Mutating a minibinder against a Lactococcus CHAP domain-containing protein

The target was a CHAP domain-containing protein from Lactococcus.

Target sequence: MISQLANQWYAYFNGSGSSGGDIKLLNDVLGKKVGTGQCYALSDYYVNSISGFHLQGLCAFNIGSDNFSAFTSHGWKVIMKPKSSDLVAGAVVNWEFGAVAGLVSKNPYGHTGVIGSVKGNNFTTYEQNVGGVQIVQKMNRTWDSSITSIAIPPQGDKK

Starting binder sequence: MSEEERIREAAEILAREIREKGVEELFAEHGFLTPEEAVRKFGPSYFDRYPRQRRVFEEARELLR

Co-folded model of the target and the binder:
């Protein structure tokens, strides 16, 4: 049992899993407006659906540190300034403000989304408000140092 | 330099949006705490953890004067 769950989460976090229960939450809203249609609303929907708490804080850029205690107390692992090798499917990923390669146009708030899959330095995401488009879309991204943090969901050991 | 331009650009956008909507409405629409609420919730040293963001907000405030 533990080895099977660990294998599922290992594959999920290392980019081999594409059909985990957490990704289904995102696929179910693909092409739809979640909450306010802002990027923060999508990541909040995801966190709330998994763990029952809401993100609180200032700007998308700060999600990892603003919510560090809420994440860790609910079994999430937060990695600040993650390396490319830290990226895993199902993690909330957060980016710095401004026009950084591959991100939504210039803005002072940063950006957030959820990683769908990872292959090398490349990864896919579910994001909202990309280019001002307030629906959930899948995006293709490449790791760079503008990623401020990731939050990795707890393994699927629900009571 | 490109970091300085990025900060200035972000501050100009933030100032424009605050001028158009006001701090309260703007941040609520995004689902954010306002800067004042964030300091109240997380403590007076909140922006010390984010010096680049602090600069964006300080420069936006100057543009709004």
């Amino acid at each position: 049992m533990i080895s099977q769950l660990a294998n599922q989460w290992y594959a999920y976090f290392n980019g081999s899993g594409s059909s985990g229960g957490d990704i289904k939450l995102l696929n179910d809203v693909l092409g739809k407006k979640v909450g306010t249609g802002q990027c923060y609303a999508l990541s909040d929907y995801y966190v709330n659906s998994i763990s029952g708490f809401h993100l609180q804080g200032l700007c998308a850029f700060n999600i990892g540190s603003d919510n560090f205690s809420a994440f860790t107390s609910h079994g999430w692992k937060v990695i600040m300034k993650p390396k490319s090798s830290d990226l895993v499917a199902g993690a909330v990923v957060n980016w710095e403000f401004g026009a950084v390669a591959g991100l939504v146009s210039k803005n002072p708030y940063g950006h957030t989304g959820v990683i769908g899959s990872v292959k090398g330095n490349n990864f896919t995401t579910y994001e909202q408000n990309v280019g001002g488009v307030q629906i959930v879309q899948k995006m293709n991204r490449t790791w760079d140092s503008s990623i401020t943090s990731i939050a990795i969901p707890p393994q699927g050991d629900k009571k | 330099m490109s970091e300085e331009e990025r900060i200035r650009e972000a501050a100009e956008i933030l100032a424009r949006e605050i001028r158009e909507k006001g701090v309260e409405e703007l941040f609520a629409e995004h689902g954010f705490l306002t800067p004042e609420e964030a300091v109240r919730k997380f403590g007076p040293s909140y922006f010390d953890r984010y010096p680049r963001q602090r600069r964006v907000f300080e420069e936006a405030r100057e543009l709004l004067r």

All structures and binding outcomes described here were computed, not measured.

The first variant, L26->V in binder helix 2, scored below the starting design. Both side chains only grazed target Y109, so the local contacts did not explain the loss, although binder R6 also lost contact with target G98. The starting design remained the template, the best design so far and the basis for the next mutation.

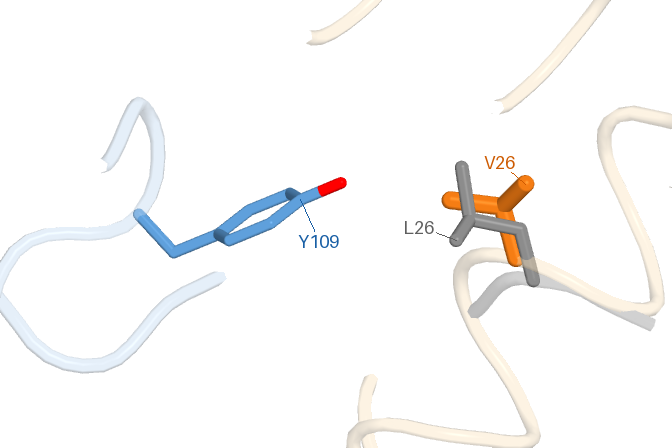
L26->V near target Y109, with the old binder laid onto the new pose, the old side chain gray, the new one orange and the target blue. These views use one predicted model apiece and draw its polar contacts as dashes; the description keeps to bonds found in a majority of the models.

P35->I, in helix 3, gave a large predicted loss. Proline had rested against target L58, and the variant could not be placed reliably on the target. Proline restricts the backbone and may have helped shape this part of the binder.

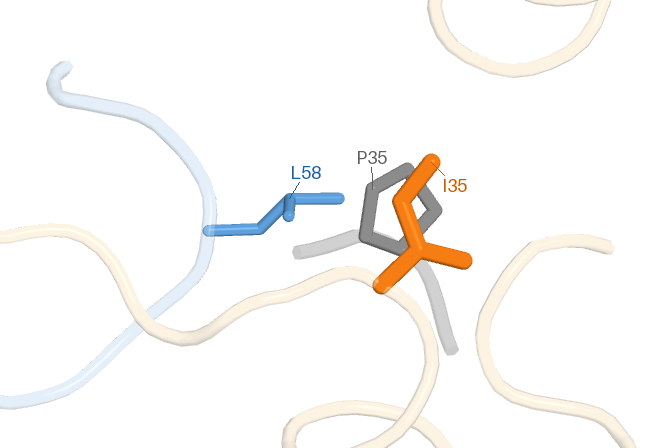
P35->I beside target L58.

The helix 3 variant F42->Y was a poorer predicted binder. Tyrosine kept the ring's contact with target D66 and added a hydrogen bond to that residue's backbone. An added bond need not help, perhaps because a hydroxyl must shed water to form it.

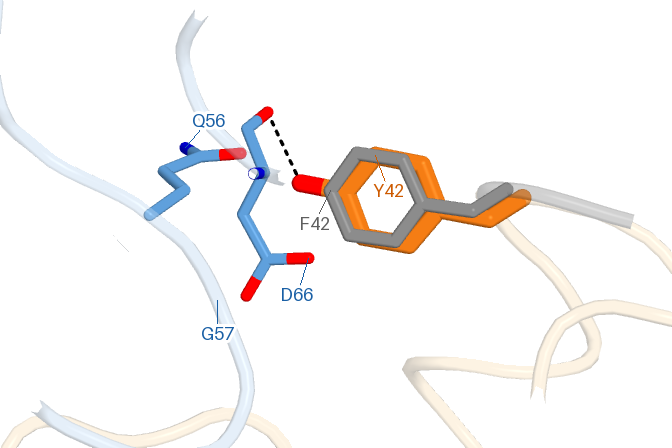
F42->Y with target Q56, G57 and D66.

F27->W in helix 2 and F57->L in helix 4 together scored below the template. Both phenylalanines had touched target L58. Tryptophan kept that contact and hydrogen-bonded to the L58 backbone, whereas the smaller leucine made no lasting contact, and binder R6 left target G98. Either mutation could have been responsible.

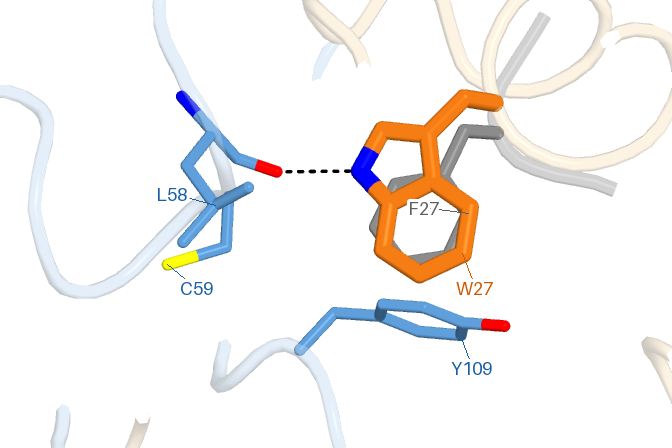
F27->W with target L58, C59 and Y109.

Combining H30->N in helix 2 with Q53->W in helix 4 produced a much poorer predicted binder. Binder H30 had hydrogen-bonded to target Q38 and touched Y109, while binder Q53 had bonded to target N62 and touched F61. The variant had no dependable modelled position, and the effects of shortening one side chain and enlarging the other could not be separated.

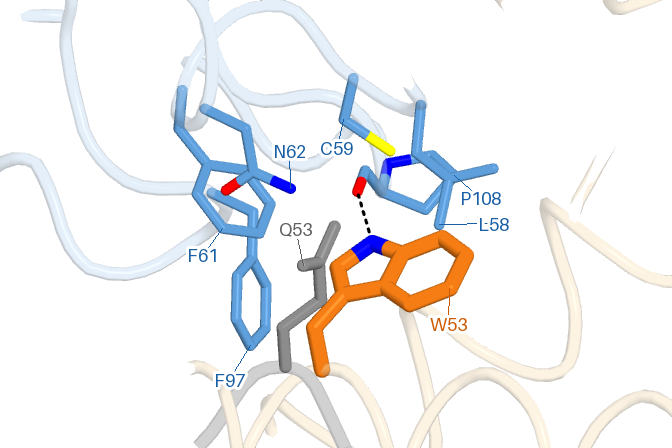
Q53->W among target L58, F61, N62 and F97.

F57->E brought a predicted loss. Glutamate scarcely reached target L58, where the ring had rested, and binder P35 lost its L58 contact too. A charged group is a poor partner for leucine, and both replacements of binder F57 were consistent with a preference for a large hydrophobic side chain.

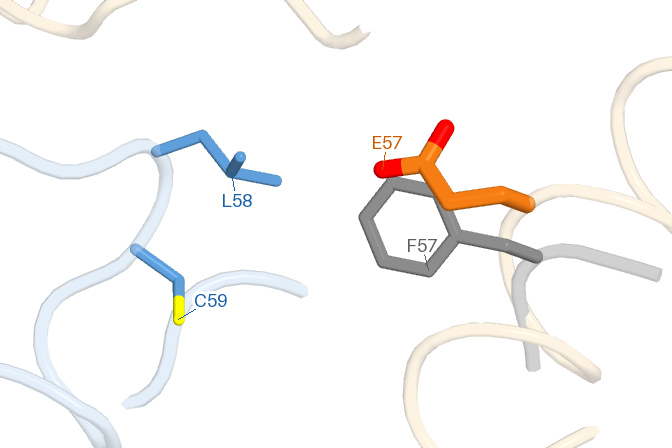
F57->E near target L58 and C59.

I7->F, in helix 1, gave a better predicted binder and became the template. Like isoleucine, phenylalanine lay against target F97, and its broad ring probably suited that aromatic partner better. The gain came although binder R6 lost contact with target G98, and binder R52 with target F97.

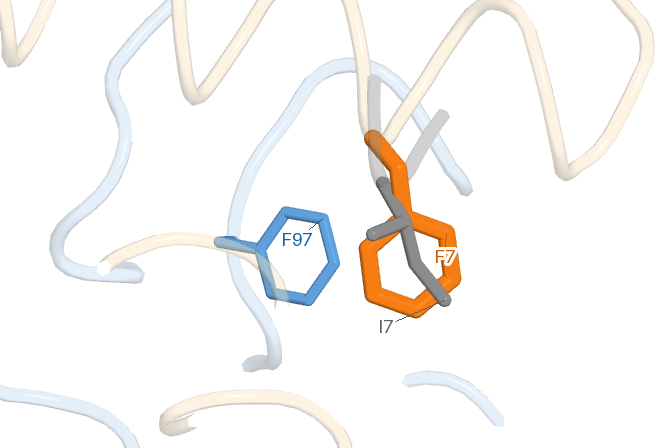
I7->F beside target F97.

V56->F, in helix 4, scored far below the new template. Valine had touched target F97, but the ring met target F61 and P108 instead. Binder E29 and Y50 lost hydrogen bonds to target T36 and S65, respectively, and binder F57 left target C59. The extra bulk may have shifted the binder across the site.

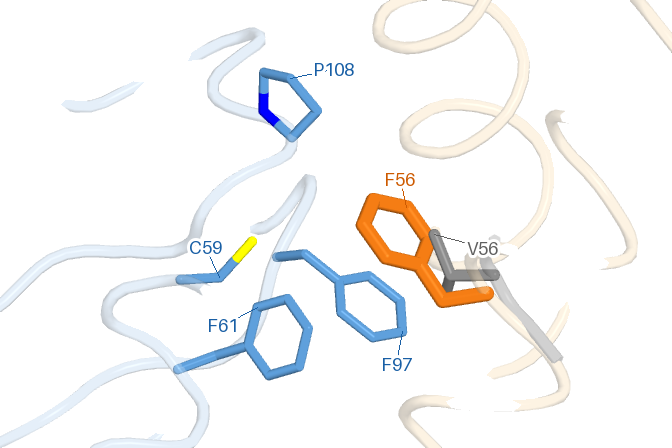
V56->F with target F61, F97 and P108, the old binder laid onto the new pose.

The loop mutation F32->V, paired with Q53->M, caused a large predicted loss. Binder F32 had contacted target Y40, C59 and Y109, whereas valine reached only Y40 and L58. Methionine lay against target L58, C59 and F61 but lacked glutamine's hydrogen bonds to N62 and the L58 backbone. Binder Y46 also lost its bond to target N62. This variant alone could not apportion the loss.

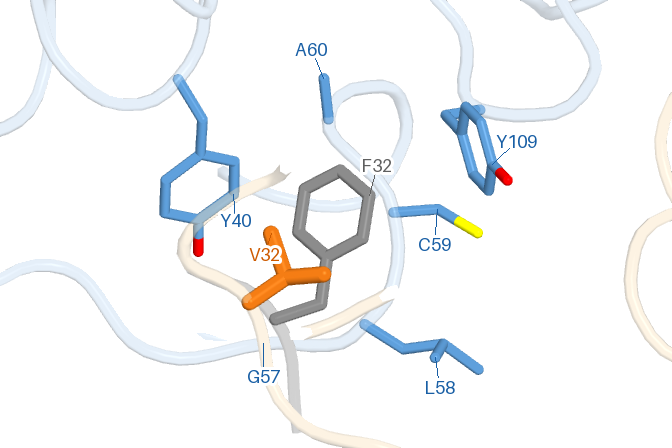
F32->V among target Y40, L58, C59 and Y109.

With L33->R, in the same loop, the design scored far below the template. Leucine had lain against target G57, and their backbones had shared a hydrogen bond. The variant could not be positioned with confidence, but a long, charged side chain may have disturbed this close approach.

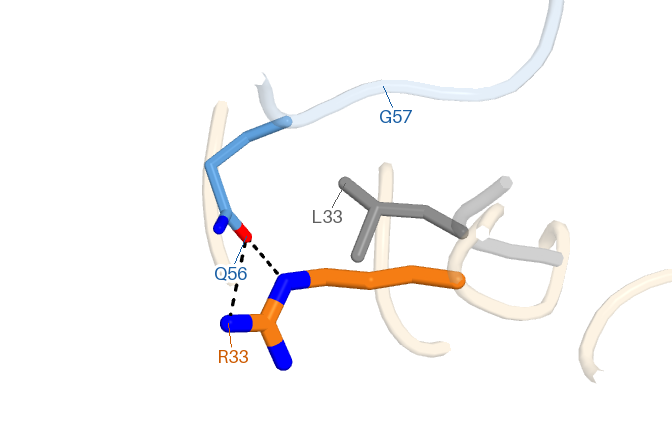
L33->R near target Q56 and G57.

F32->H together with F42->Y made a much poorer predicted binder, again with an uncertain placement. Both mutations added polarity to contacting rings, the first at target Y40, C59 and Y109, the second at target G57 and D66. F42->Y alone had cost less on the earlier template, which suggested that histidine contributed.

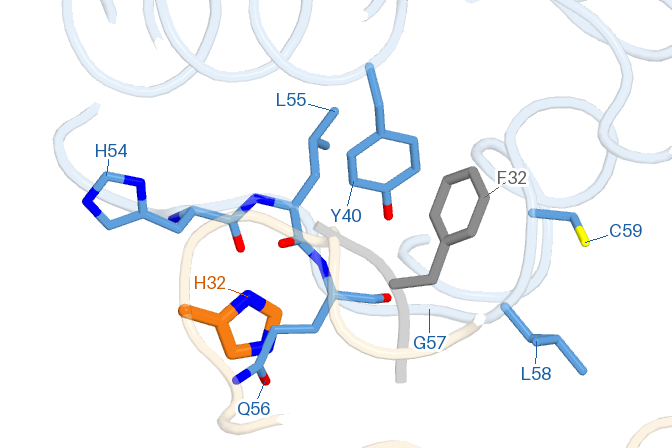
F32->H with target Y40, L58 and C59, the variant laid onto the earlier design's pose.

G31->V, also in that loop, led to a large predicted loss. Glycine had only brushed target Y40, while valine made fuller contact, and binder R52 regained target F97. These added contacts did not explain the result. The loop may need a backbone shape that glycine adopts easily and branched valine resists.

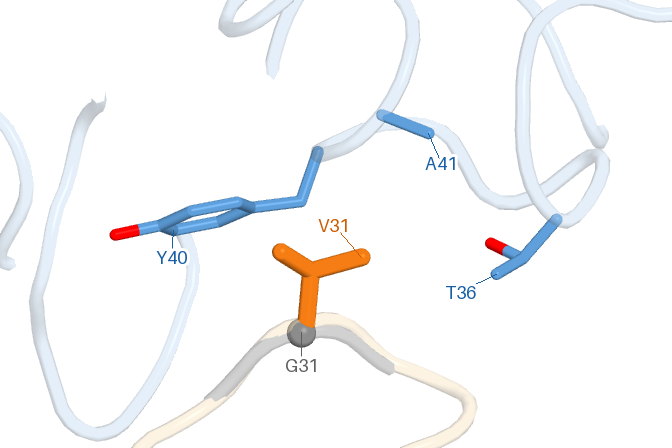
G31->V near target T36, Y40 and A41.

F32->L on its own scored far below the template. Leucine still touched target Y40, C59 and Y109 and added L58, but binder E29 lost its backbone hydrogen bond to target T36, and binder F57 left target C59. Taken with the valine and histidine variants, this suggested that the site favored a flat, nonpolar ring, and that hydrophobicity alone was insufficient.

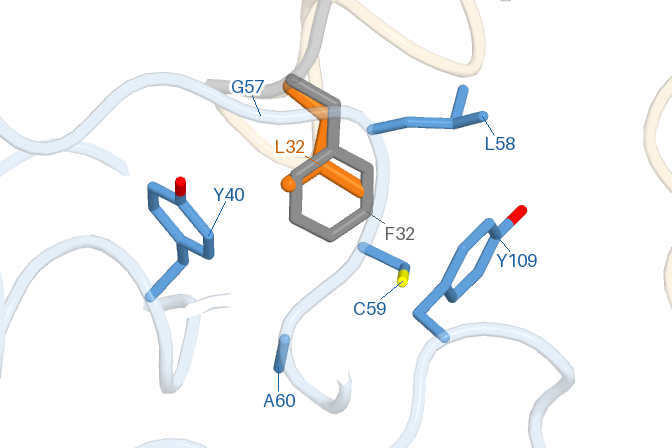
F32->L among target Y40, L58, C59 and Y109.

F47->L, in the loop after helix 3, was a much poorer predicted binder. The ring had rested on target L58, which leucine hardly reached. Binder Y46 lost its hydrogen bond to target N62, although binder Y50 gained one to target D66. The larger side chain probably both covered L58 and supported its own neighbors.

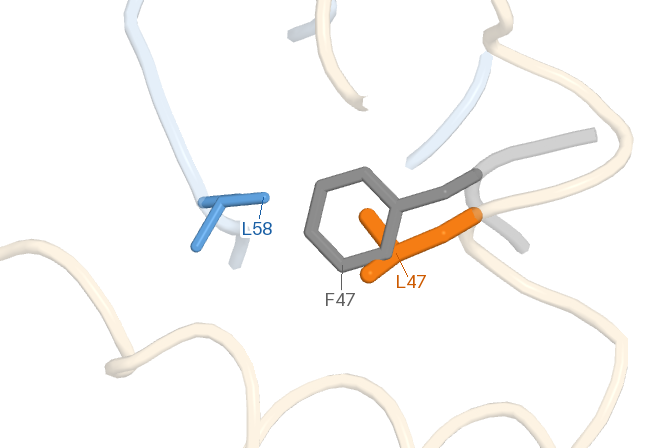
F47->L beside target L58.

I13->T in helix 1, combined with Q53->M, scored above the template, and both mutations were carried forward. Threonine kept isoleucine's contact with target P108 but not with K106. Methionine gave up glutamine's hydrogen bonds and lay against target L58, F61 and N62, where a flexible, nonpolar chain plausibly suited the leucine and the ring. Neither mutation could be credited alone, but the result pointed to F32->V as the likelier cause of the earlier paired loss.

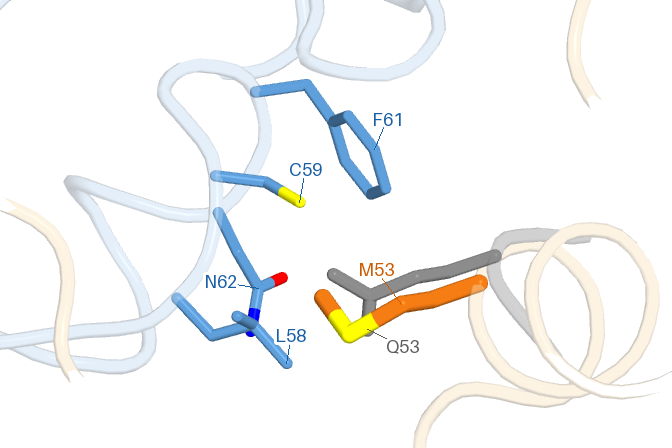
Q53->M with target L58, C59, F61 and N62.

R52->P, in helix 4, yielded a predicted gain and joined the template. Arginine's salt bridge to target E96 disappeared, and proline only skimmed E96 and F97. Binder Y50, however, moved from target N62 and S65 to lie against F61 and hydrogen-bond to E96. Proline may have made room for this arrangement or steadied the start of the helix.

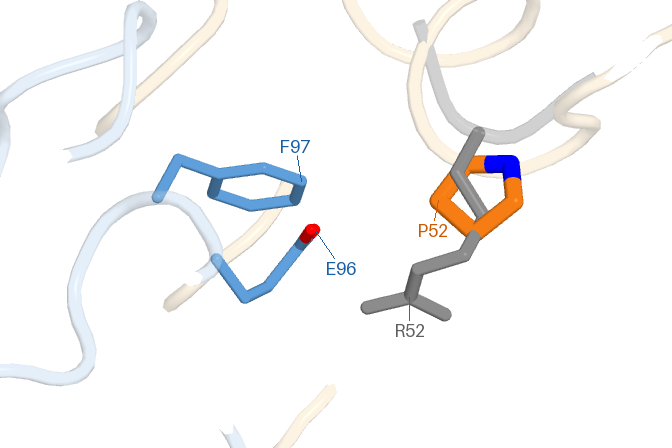
R52->P near target E96 and F97.

The loop variant Y50->M scored far below this template. Methionine touched only target N62, giving up tyrosine's contacts with F61 and E96. It has neither an aromatic ring nor a hydroxyl to donate a hydrogen bond, and the loss of either could have mattered.

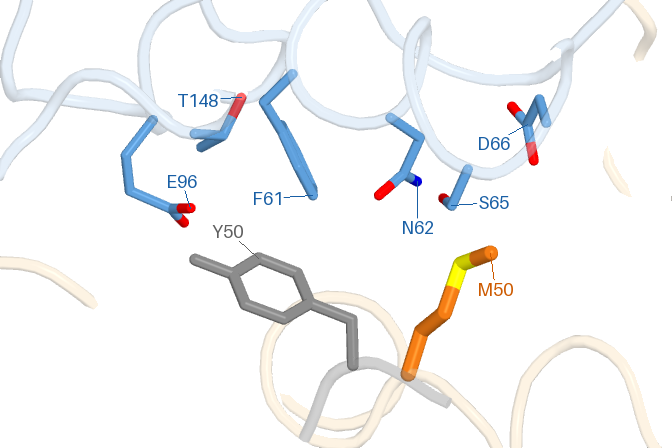
Y50->M with target F61, N62 and E96.

A10->Y, in helix 1, scored about level with the template and was not retained. Tyrosine kept alanine's contacts with target F97 and P108 and added G98, K106 and N107. Meanwhile binder R6 lost its hold on target F97, and binder T13 no longer lay against target K106. The new contacts may simply have offset those displaced.

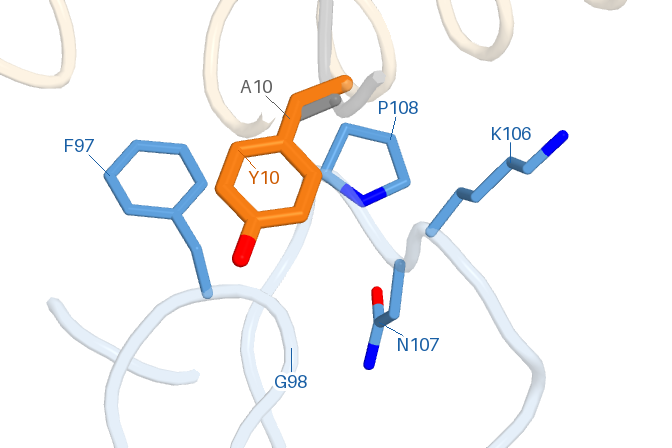
A10->Y among target F97, G98, K106, N107 and P108.

T13->Y resulted in a predicted loss. In the current template, threonine touched target K106 and P108 and hydrogen-bonded to the K106 backbone. Tyrosine contacted target N107 and P108 without that bond, probably because its hydroxyl lay too far from the helix to take threonine's place.

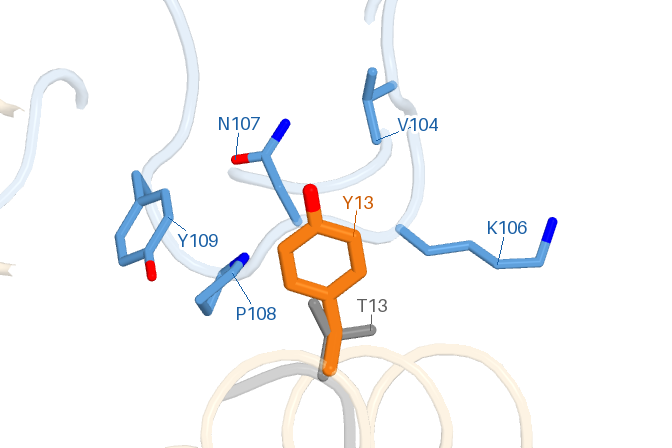
T13->Y with target K106, N107 and P108.

The best design carried I7->F, I13->T, R52->P and Q53->M. It was a far better predicted binder than the starting design, and its interface was modelled with confidence.

Final binder sequence: MSEEERFREAAETLAREIREKGVEELFAEHGFLTPEEAVRKFGPSYFDRYPPMRRVFEEARELLR

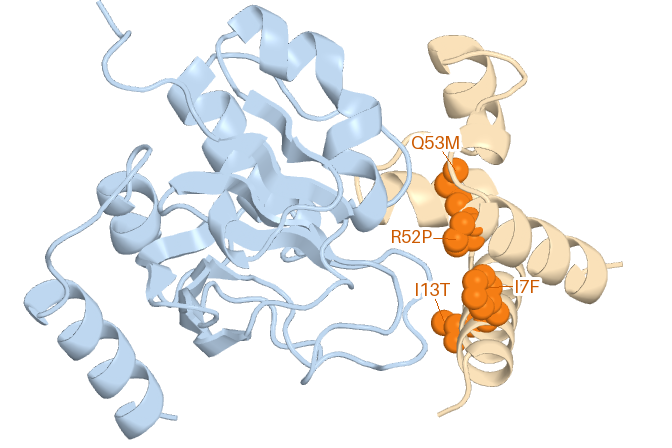
The final complex, with the target pale blue, the binder pale orange and the side chains that differ from the start as orange spheres.

Overall, the predictions favored a hydrophobic cluster around target L58, formed by phenylalanines at binder positions 27, 32, 47 and 57 together with Y46 and M53. Binder F32 also reached target Y40, C59 and Y109, and every variant that replaced it showed a large predicted loss. At target F97 and P108, the favored arrangement was an aromatic ring at binder position 7 with compact side chains at 13 and 56, while position 10 accepted either alanine or tyrosine.

Around this core, the favored design made hydrogen bonds from binder H30 to target Q38, from binder Y46 to target N62 and D66, and from binder Y50 to target E96, with proline nearby at binder position 52. The predictions also favored leaving binder G31, L33 and P35 intact, probably to preserve the backbone's approach to target G57. They disfavored shrinking or charging the side chains around target L58, adding a hydroxyl to binder F42, and adding bulk at binder positions 13, 31 or 56, even where it created new contacts.